A binder at this site has to satisfy two kinds of chemistry at once: aliphatic side chains and glutamines displayed on β-strands, and neighbouring loops that mix several carboxylates with an arginine and a phenylalanine. The target is a DUF1934 domain-containing protein from Bacillota, and the binder is an antibody Fv. Nothing here has been measured; all structures and effects on binding are computed.

Target sequence: MKTKIQLIDKISNQVIYEGKALIESDLSKEKLVFQDEERTYVWKVFEKGLIIETISEANVHLTLRQDHSTQGHIRTDFGQIDLQCRTTLYKIDKNYVEVVYELLQGKDSQNFHFILYKMNEEELHEIH

Starting Fv: VH: EVTLKESGPALVKPTQTLTLTCTFSGFSSKSRSPDAGWIRQPPGKALEWLANILPINIKSYNPSLKNRLTISKDTSKNQVVLTMTNMDPVDTATYYCARDRGLVFSVWGQGTMVTVSS VL: DIQMTQSPSSLSASVGDRVTITCLASEDINKKLAWYQQKPGKAPKLLIYAADKLESGVPSRFSGSGSGTDYTLTISSLQPEDFATYYCQQIKTPPLTFGGGTKVEIK

Backbone model:
């Protein structure tokens, strides 16, 4: 099933992806797959947490769970950079996913705020 | 084929902030998120890595310059921007942007010479 | 931080010579190393990544080898267009440090 989505970086207030995504849903999770010329993005949306993956020559994997310290990494054919994730907000609704988290790499930290909107999802569920 | 071009001032006074823009060409209209890095080279000297921006805006900085550097993307313009504060004559260099391909810099711009005059 | 020591800093060679350039890392980088070629007034060009993998379009006379802390770039038969400065770079973890460069000059 495909729907139109918009992924926004709220820190910069920029749209970083707009287009179609493949959505696979069951009772416990929703998986969104979308891609541009450089990489494939996979968002696995659970009731209490989010897994963000990117697939390219630099593969990002983040496990994000509100009020938890979790693990992430950047993996290449050549090795792995380990990341620690701390999620302060995770909010889901029928038409959007919002996440606020911090990534730690050694002494460095970096804040993130993403919102993913699903646009016109009901039209893609029509039975023909 | 992806190509890169650096733009910014050729001359900066000491203490000023340098802003450099890397513009990517050759993407389709749907691509909005190039990974990139910045490298500099003082005249006659070795290459020095400055910063990179990786998928989903994960950033890394040269720790000797960390408090002076900011890297960001402008996805609406297919641009990556480097800001470097408190410029000094020792920062005189050619500044390159490059496409990041798994921490390897696969495609480089032609570079832009920045002179910091006292 | 991982420091990269590149040797020699310069060398003189003739067309047809076998040229070897070495790069030593301050710690094990597990083949996470790239080699670049830079001609005067030009941007660097990627030659080798992952210590021994040839970038597309790079002539087969270029090869990389090594493991652990010790890495080598070899040009099996030097050509006129190969007179340039060569840089290694560790790509294991930021800061992505470069070696000091090796200038290959005509003898």
């Amino acid at each position: 099933m495909k729907t139109k989505i918009q992924l926004i970086d709220k820190i910069s207030n920029q749209v970083i992806y707009e287009g179609k995504a493949l959505i696979e849903s069951d009772l416990s999770k929703e998986k969104l797959v979308f891609q541009d010329e450089e990489r494939t993005y996979v968002w696995k949306v659970f009731e209490k947490g989010l897994i963000i993956e990117t697939i390219s020559e630099a593969n990002v994997h983040l496990t994000l769970r509100q009020d938890h310290s979790t693990q992430g990494h950047i993996r290449t054919d050549f090795g792995q950079i380990d990341l620690q994730c701390r999620t302060t907000l995770y909010k889901i609704d029928k038409n959007y996913v919002e996440v606020v988290y911090e990534l730690l790499q050694g002494k460095d930290s970096q804040n993130f705020h993403f919102i993913l909107y699903k646009m016109n999802e009901e039209e893609l569920h029509e039975i023909h | 084929e992806v190509t890169l071009k650096e733009s910014g001032p050729a001359l900066v006074k000491p203490t000023q902030t340098l802003t450099l823009t890397c513009t990517f060409s050759g993407f389709s209209s749907k691509s909005r998120s190039p990974d990139a890095g910045w490298i500099r080279q003082p005249p006659g000297k070795a290459l020095e890595w400055l910063a990179n921006i990786l998928p989903i805006n994960i950033k890394s900085y040269n720790p000797s310059l960390k408090n002076r550097l900011t890297i960001s993307k402008d996805t609406s313009k297919n641009q990556v921007v480097l800001t470097m504060t408190n410029m000094d004559p020792v920062d005189t260099a050619t500044y390159y942007c490059a496409r990041d391909r798994g921490l390897v810099f696969s495609v480089w711009g032609q570079g832009t010479m920045v002179t910091v005059s006292s | 931080d991982i420091q990269m020591t590149q040797s020699p800093s310069s060398l003189s060679a003739s067309v047809g010579d076998r040229v070897t350039i070495t790069c030593l890392a301050s710690e094990d980088i597990n083949k996470k190393l790239a080699w670049y070629q830079q001609k005067p007034g030009k941007a660097p060009k990627l030659l080798i990544y992952a210590a021994d993998k040839l970038e597309s379009g790079v002539p087969s006379r270029f090869s990389g080898s090594g493991s652990g802390t010790d890495y080598t770039l070899t040009i099996s038969s030097l050509q006129p267009e190969d007179f340039a400065t060569y840089y290694c770079q560790q790509i294991k973890t930021p800061p992505l440090t470069f070696g000091g460069g090796t200038k290959v000059e005509i003898k």

Binder residues carry the prefix H: (heavy chain) or L: (light chain), and target residues carry none. Numbering is sequential along each chain and follows no antibody scheme. Each step is compared with the baseline, the best design up to that point.

In the starting model, CDR-H2 lies against the strands, CDR-H3 and the light chain gather around Phe78, and salt bridges reach Arg39, Glu57 and Asp108.

Step 1 makes the replacement H:P55L in CDR-H2, where the proline rests against Arg39, Thr54 and Val60. On assessment, the variant is predicted to underperform the baseline, and it is set aside. The leucine still meets Arg39 and Val60 but exchanges Thr54 for Ala58. Proline's compact ring restricts the backbone, so it may hold the loop in a shape that the longer, more flexible leucine does not support.

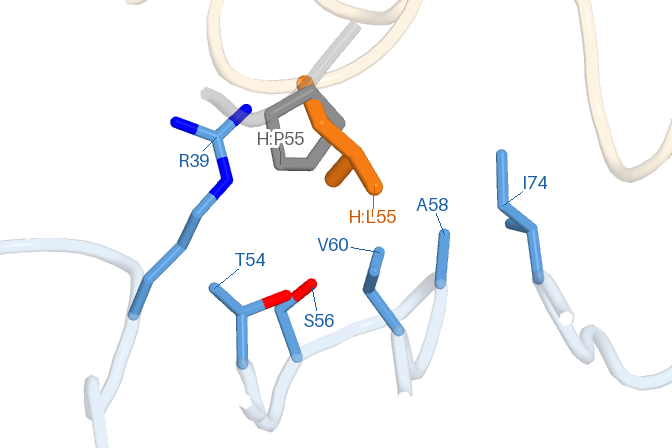
H:P55L with target Arg39, Thr54, Ala58 and Val60; in all close-ups the old side chain is gray, the new one orange and the target's residues blue. These views use one predicted model apiece and draw its polar contacts as dashes; only those that persist from model to model count as bonds in the text.

Step 2, H:I58W, places a large aromatic ring in CDR-H2, where isoleucine contacts the hydrophobic strand residues Val60, Ile74, Leu103 and Phe112. The predicted outlook for binding is likely neutral, so the baseline stands. The pose shifts, and tryptophan lies against Leu83, Leu103 to Gln105, and Asp108 to Gln110. H:Ser106 and L:Leu46 reach Phe78 and the H:Arg101 backbone bonds to Thr76, while H:Pro55 leaves Val60 and H:Lys66 loses its salt bridge with Asp108. The bulk seems to be accommodated by a rearrangement whose gains and losses cancel.

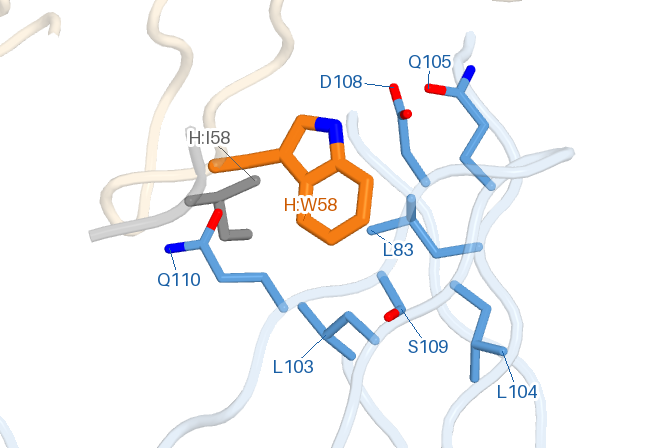
H:I58W with target Leu83, Leu103, Gln105, Asp108 and Gln110.

Step 3 combines H:D35R and L:N30D. H:Asp35 in CDR-H1 forms a salt bridge with Arg39, whereas L:Asn30 in CDR-L1 has no persistent partner on the target. The upshot is a variant expected to bind about as well as the baseline, and neither replacement is kept. H:Arg35 pairs with Glu57, and L:Asp30 remains unengaged. H:Ser33 meets Glu38 and the H:Lys59 backbone bonds to Gln105, but H:Arg101 no longer packs against Glu57 and H:Lys66 parts from Asp108. With both charges available on the target, the reversal plausibly just trades one ion pair for another.

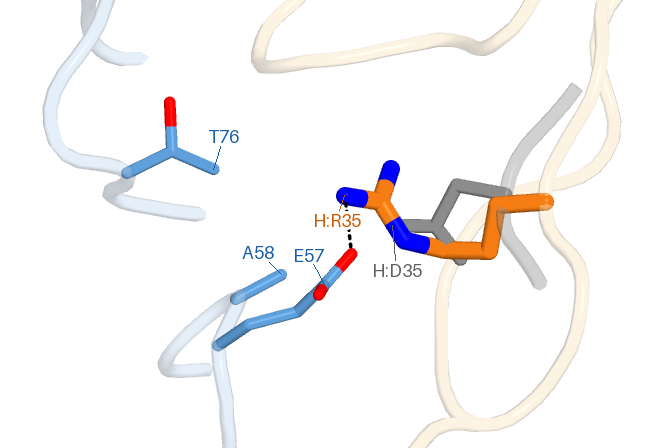
H:D35R with target Glu57, Ala58 and Thr76, the earlier binder superposed on the new pose.

Step 4 introduces H:G102R in CDR-H3, where glycine only grazes Glu57, Ala58, Thr76 and Phe78. The computed effect on binding is unfavorable, and glycine stays. The arginine lies against Glu57 and Phe78 and forms a salt bridge with the former, while H:Arg99 gains one with Glu38. These added contacts do not explain the decline. The loop may depend on glycine's backbone freedom, or confining a long charged side chain here may cost more than the ion pairs return.

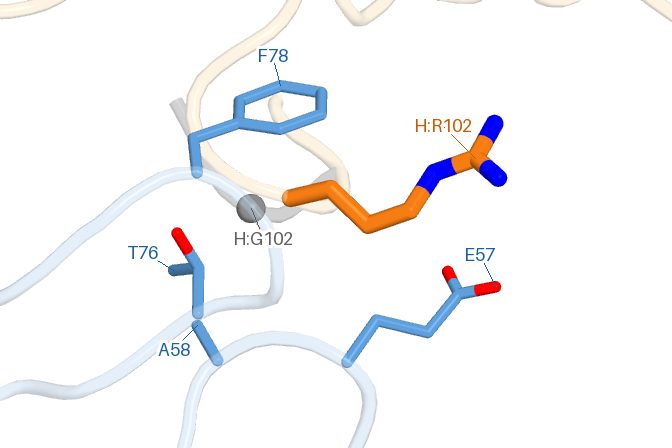
H:G102R with target Glu57, Ala58, Thr76 and Phe78.

Step 5 tests L:I91Y in CDR-L3, where isoleucine is among the side chains touching Phe78. Swapping in tyrosine is predicted to make the Fv a stronger binder, and the variant becomes the baseline. L:Tyr91 hydrogen-bonds to the Phe78 backbone. Elsewhere, H:Arg101 gains a salt bridge with Asp77, H:Pro34 meets Glu38 and H:Ile56 meets Tyr41, while H:Ile58 loses Ile74. The tyrosine hydroxyl probably anchors the target loop with a directional bond that an isoleucine side chain cannot make, although the heavy-chain adjustments may also contribute.

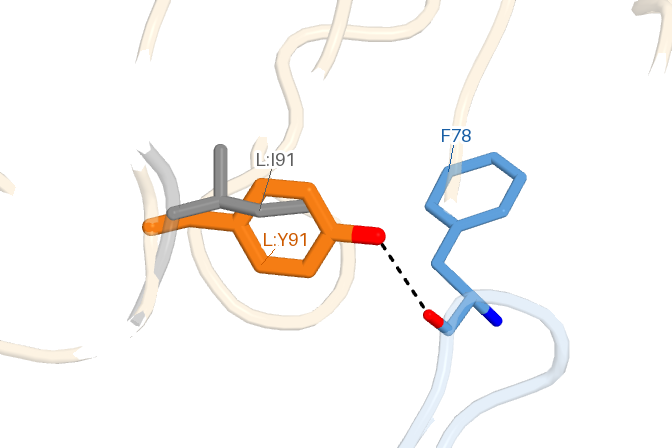
L:I91Y with target Phe78, the earlier binder superposed on the new pose.

Step 6 pairs H:P34L in CDR-H1 with H:I58L in CDR-H2. In the current baseline, H:Pro34 touches Glu38 and H:Ile58 touches Leu103. In silico, affinity improves over the baseline, and both replacements are carried forward. H:Leu34 keeps the Glu38 contact and adds a backbone hydrogen bond to it, while H:Leu58 spans Leu83, Leu103 and Gln110. H:Pro55 gains Ile74 and H:Ile56 moves from Tyr41 to Leu62; the links from H:Ser33 to Arg39 and from H:Lys66 to Asp108 are lost. Removing proline frees a backbone amide, and leucine's shape may suit the strand surface, but neither replacement is tested alone, so the credit cannot be divided.

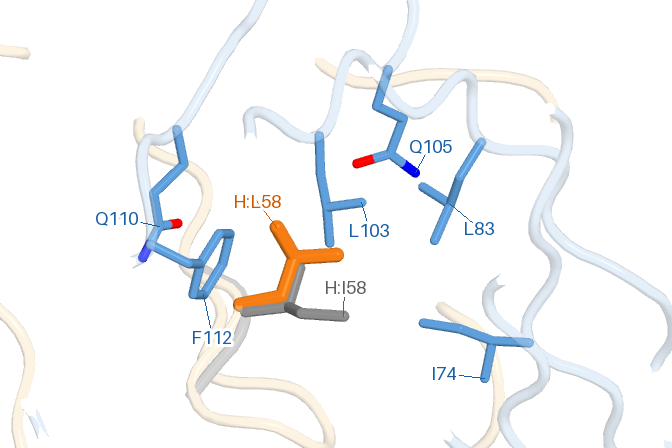
H:I58L with target Ile74, Leu83, Leu103, Gln110 and Phe112.

Step 7, H:L34I, moves the branch point of the side chain that sits against Glu38. When assessed, the variant is predicted to perform like the baseline, so leucine remains. Isoleucine gives up the packing but retains the backbone hydrogen bond to Glu38, and H:Ser33 gains a bond to Glu57. This suggests that the main chain matters more here than the exact aliphatic shape.

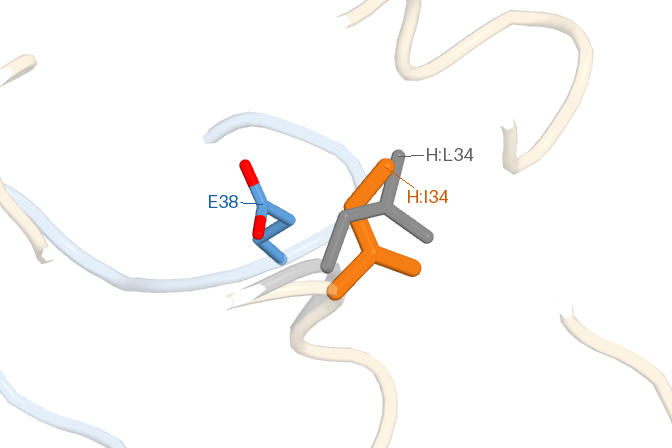
H:L34I with target Glu38.

Step 8 makes H:R32H in CDR-H1, where arginine leans on Glu37. The modelled binding outlook is likely neutral, and the replacement is not adopted. Histidine only brushes Glu37 and Glu38. The arginine forms no salt bridge despite its acidic neighbours, which may be why its length and charge are dispensable.

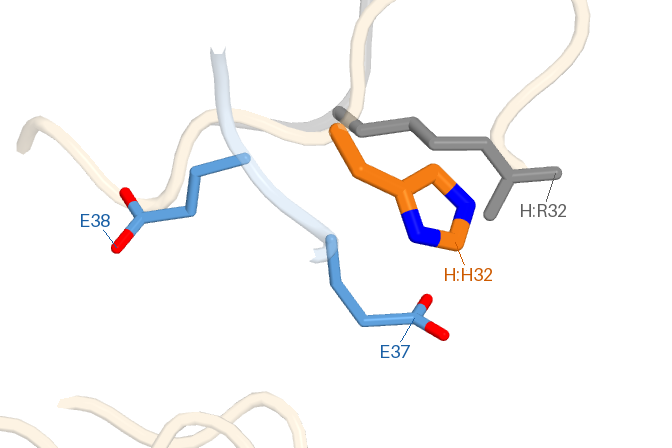
H:R32H with target Glu37 and Glu38.

Step 9, L:T93S, removes a methyl group from a CDR-L3 residue in marginal contact with Gln105 and Gly106. In short, the variant is expected to bind the target about equally well, and threonine stays. Serine makes no lasting contact, and there appears to be little interaction to lose.

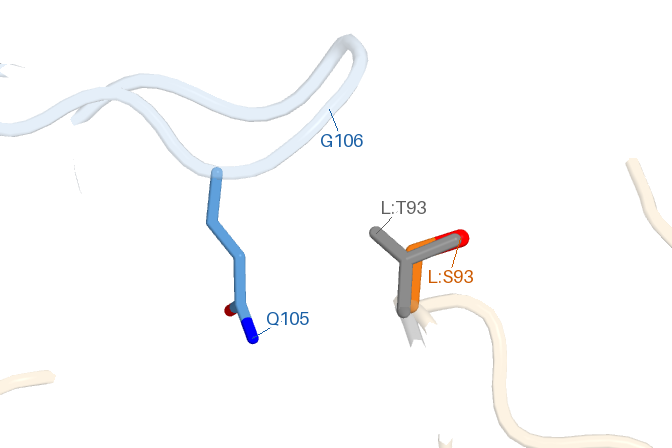
L:T93S with target Gln105 and Gly106.

Step 10 alters the adjacent residue with L:P94N, replacing a proline that rests on Gln105. The predicted effect on binding is null, leaving the baseline unchanged. Asparagine hydrogen-bonds to Asp108 instead. Because both polar groups must give up water to pair, the bond is probably worth no more than the packing it replaces.

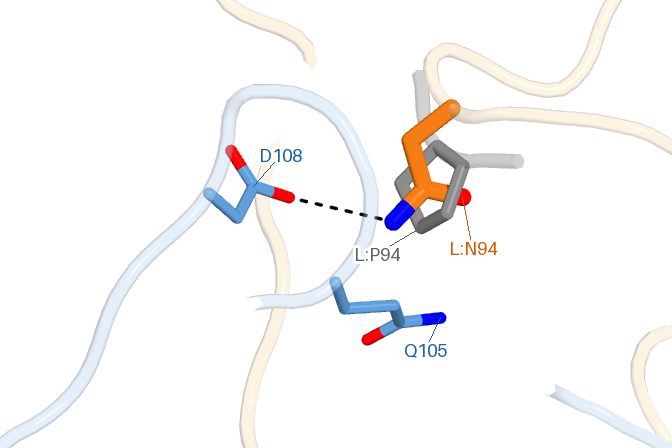
L:P94N with target Gln105 and Asp108.

Step 11 introduces H:L103N in CDR-H3, where leucine makes a hydrophobic contact with the strand residue Ile81. Swapping in asparagine is expected to strengthen binding, and this variant becomes the baseline. H:Asn103 still lies against Ile81 and also hydrogen-bonds to Gln105. An amide of roughly leucine's size seems well matched to this boundary between nonpolar and polar surface, since it adds a partner while keeping the old one.

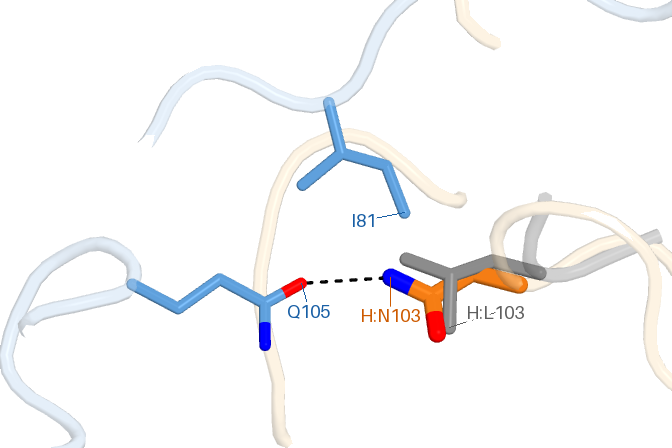
H:L103N with target Ile81 and Gln105.

Step 12 tests H:R32K, with the arginine now only skimming Glu37 and Glu38. Computed affinity is on par with the baseline, which is retained. Lysine settles against Glu37 without forming a salt bridge. The similar results for arginine, histidine and lysine point to a peripheral position that contributes little.

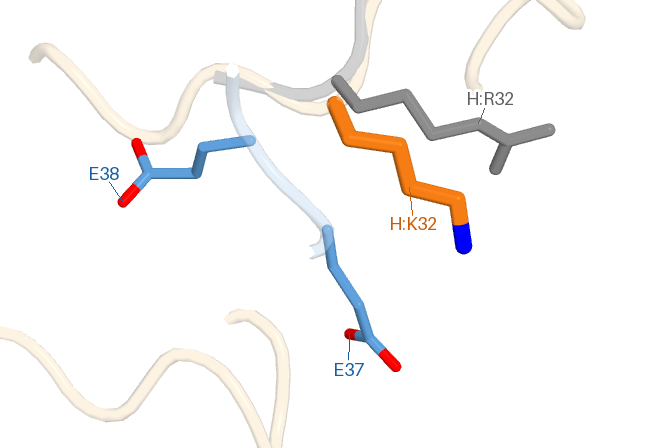
H:R32K with target Glu37 and Glu38.

Step 13 applies L:T93S to the current baseline, in which the threonine hydrogen-bonds to the Gln105 backbone. Assessed in this setting, the variant is predicted to match the baseline, and it is not kept. Serine loses the bond and makes only glancing contact with Gly106. The two tests together suggest that this side chain adds little, with or without its hydrogen bond.

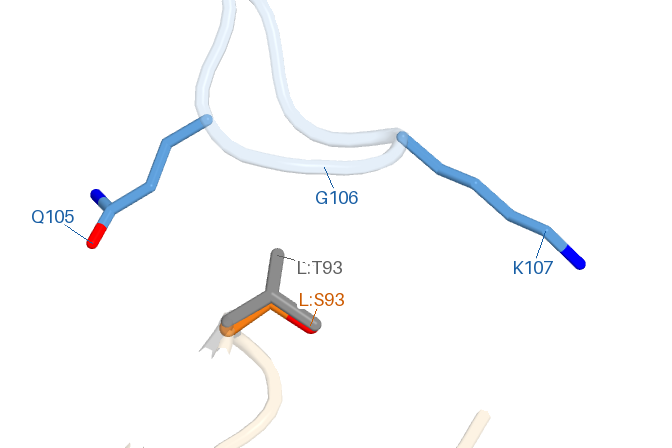
L:T93S with target Gln105, Gly106 and Lys107.

Step 14, H:N57D, puts a negative charge on a CDR-H2 residue whose backbone hydrogen-bonds to Gln110. The computed outlook for binding is likely neutral, so asparagine stays. The backbone bond persists, while H:Leu58 loses contact with Gln110 and H:Arg32 regains Glu37. An interaction made through the main chain is presumably indifferent to whether the side chain ends in an amide or a carboxylate.

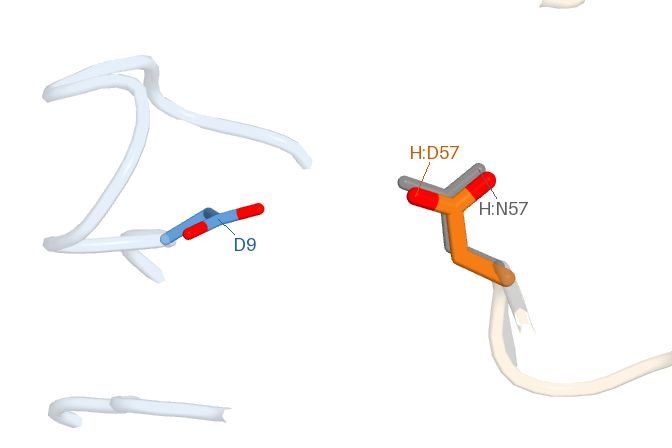
H:N57D with target Asp9.

Step 15 makes L:E55H in CDR-L2, where glutamate lies just within reach of Phe78. On balance, the variant is predicted to bind about the same, and it is not carried forward. Histidine sits against Phe78, but that residue is already well surrounded, so another neighbour may have little to add.

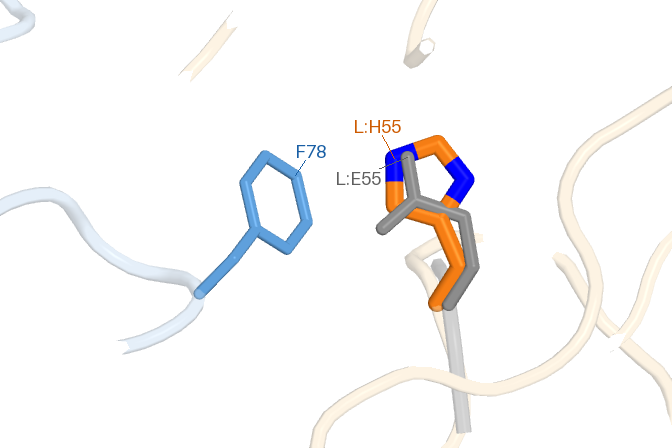
L:E55H with target Phe78.

The best design overall is the baseline set in step 11, carrying H:P34L, H:I58L, H:L103N and L:I91Y. It is predicted to bind far better than the starting Fv, and its interface is modelled with confidence.

Final Fv: VH: EVTLKESGPALVKPTQTLTLTCTFSGFSSKSRSLDAGWIRQPPGKALEWLANILPINLKSYNPSLKNRLTISKDTSKNQVVLTMTNMDPVDTATYYCARDRGNVFSVWGQGTMVTVSS VL: DIQMTQSPSSLSASVGDRVTITCLASEDINKKLAWYQQKPGKAPKLLIYAADKLESGVPSRFSGSGSGTDYTLTISSLQPEDFATYYCQQYKTPPLTFGGGTKVEIK

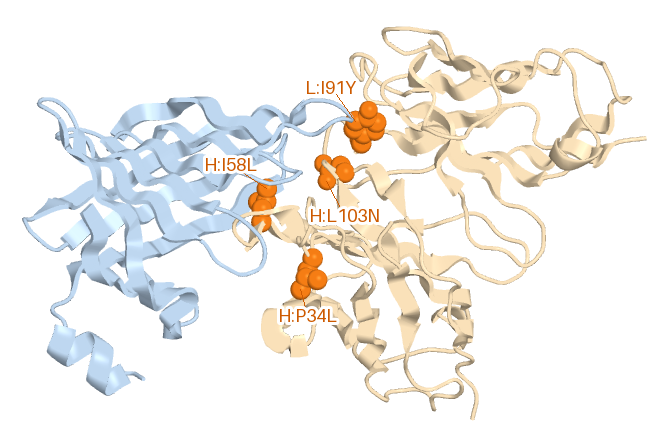
The whole final complex, with the target pale blue, the binder pale orange and the side chains that differ from the start shown as orange spheres.

The predictions favor a binder that covers this target's hydrophobic side chains and adds hydrogen bonds at their margins. Phe78 is enclosed by H:Arg101, H:Val104, H:Ser106, L:Leu46 and L:Tyr49, with tyrosine preferred over isoleucine at L:91, where it reaches the target backbone. On the strands, H:Leu54, H:Pro55, H:Ile56 and H:Leu58 supply nonpolar cover for Val60, Leu62, Ile74, Leu83 and Leu103, while the backbones of H:Asn57 and H:Lys59 hold Gln110. A small amide at H:103 serves both Ile81 and Gln105. At H:34, leucine and isoleucine both permit a backbone bond to Glu38, although the benefit of replacing proline is seen only alongside H:I58L. The charged loops are met by opposite charges: H:Asp35 with Arg39, H:Lys73 with Glu38, H:Arg99 with Glu57 and H:Arg101 with Asp77.

The replacements tried at H:32, H:57, L:55, L:93 and L:94 leave predicted binding about level, so an extra contact is not in itself a gain. What the predictions disfavor is leucine in place of H:Pro55 and arginine in place of H:Gly102; these compact residues probably shape their loops and appear best left as they are.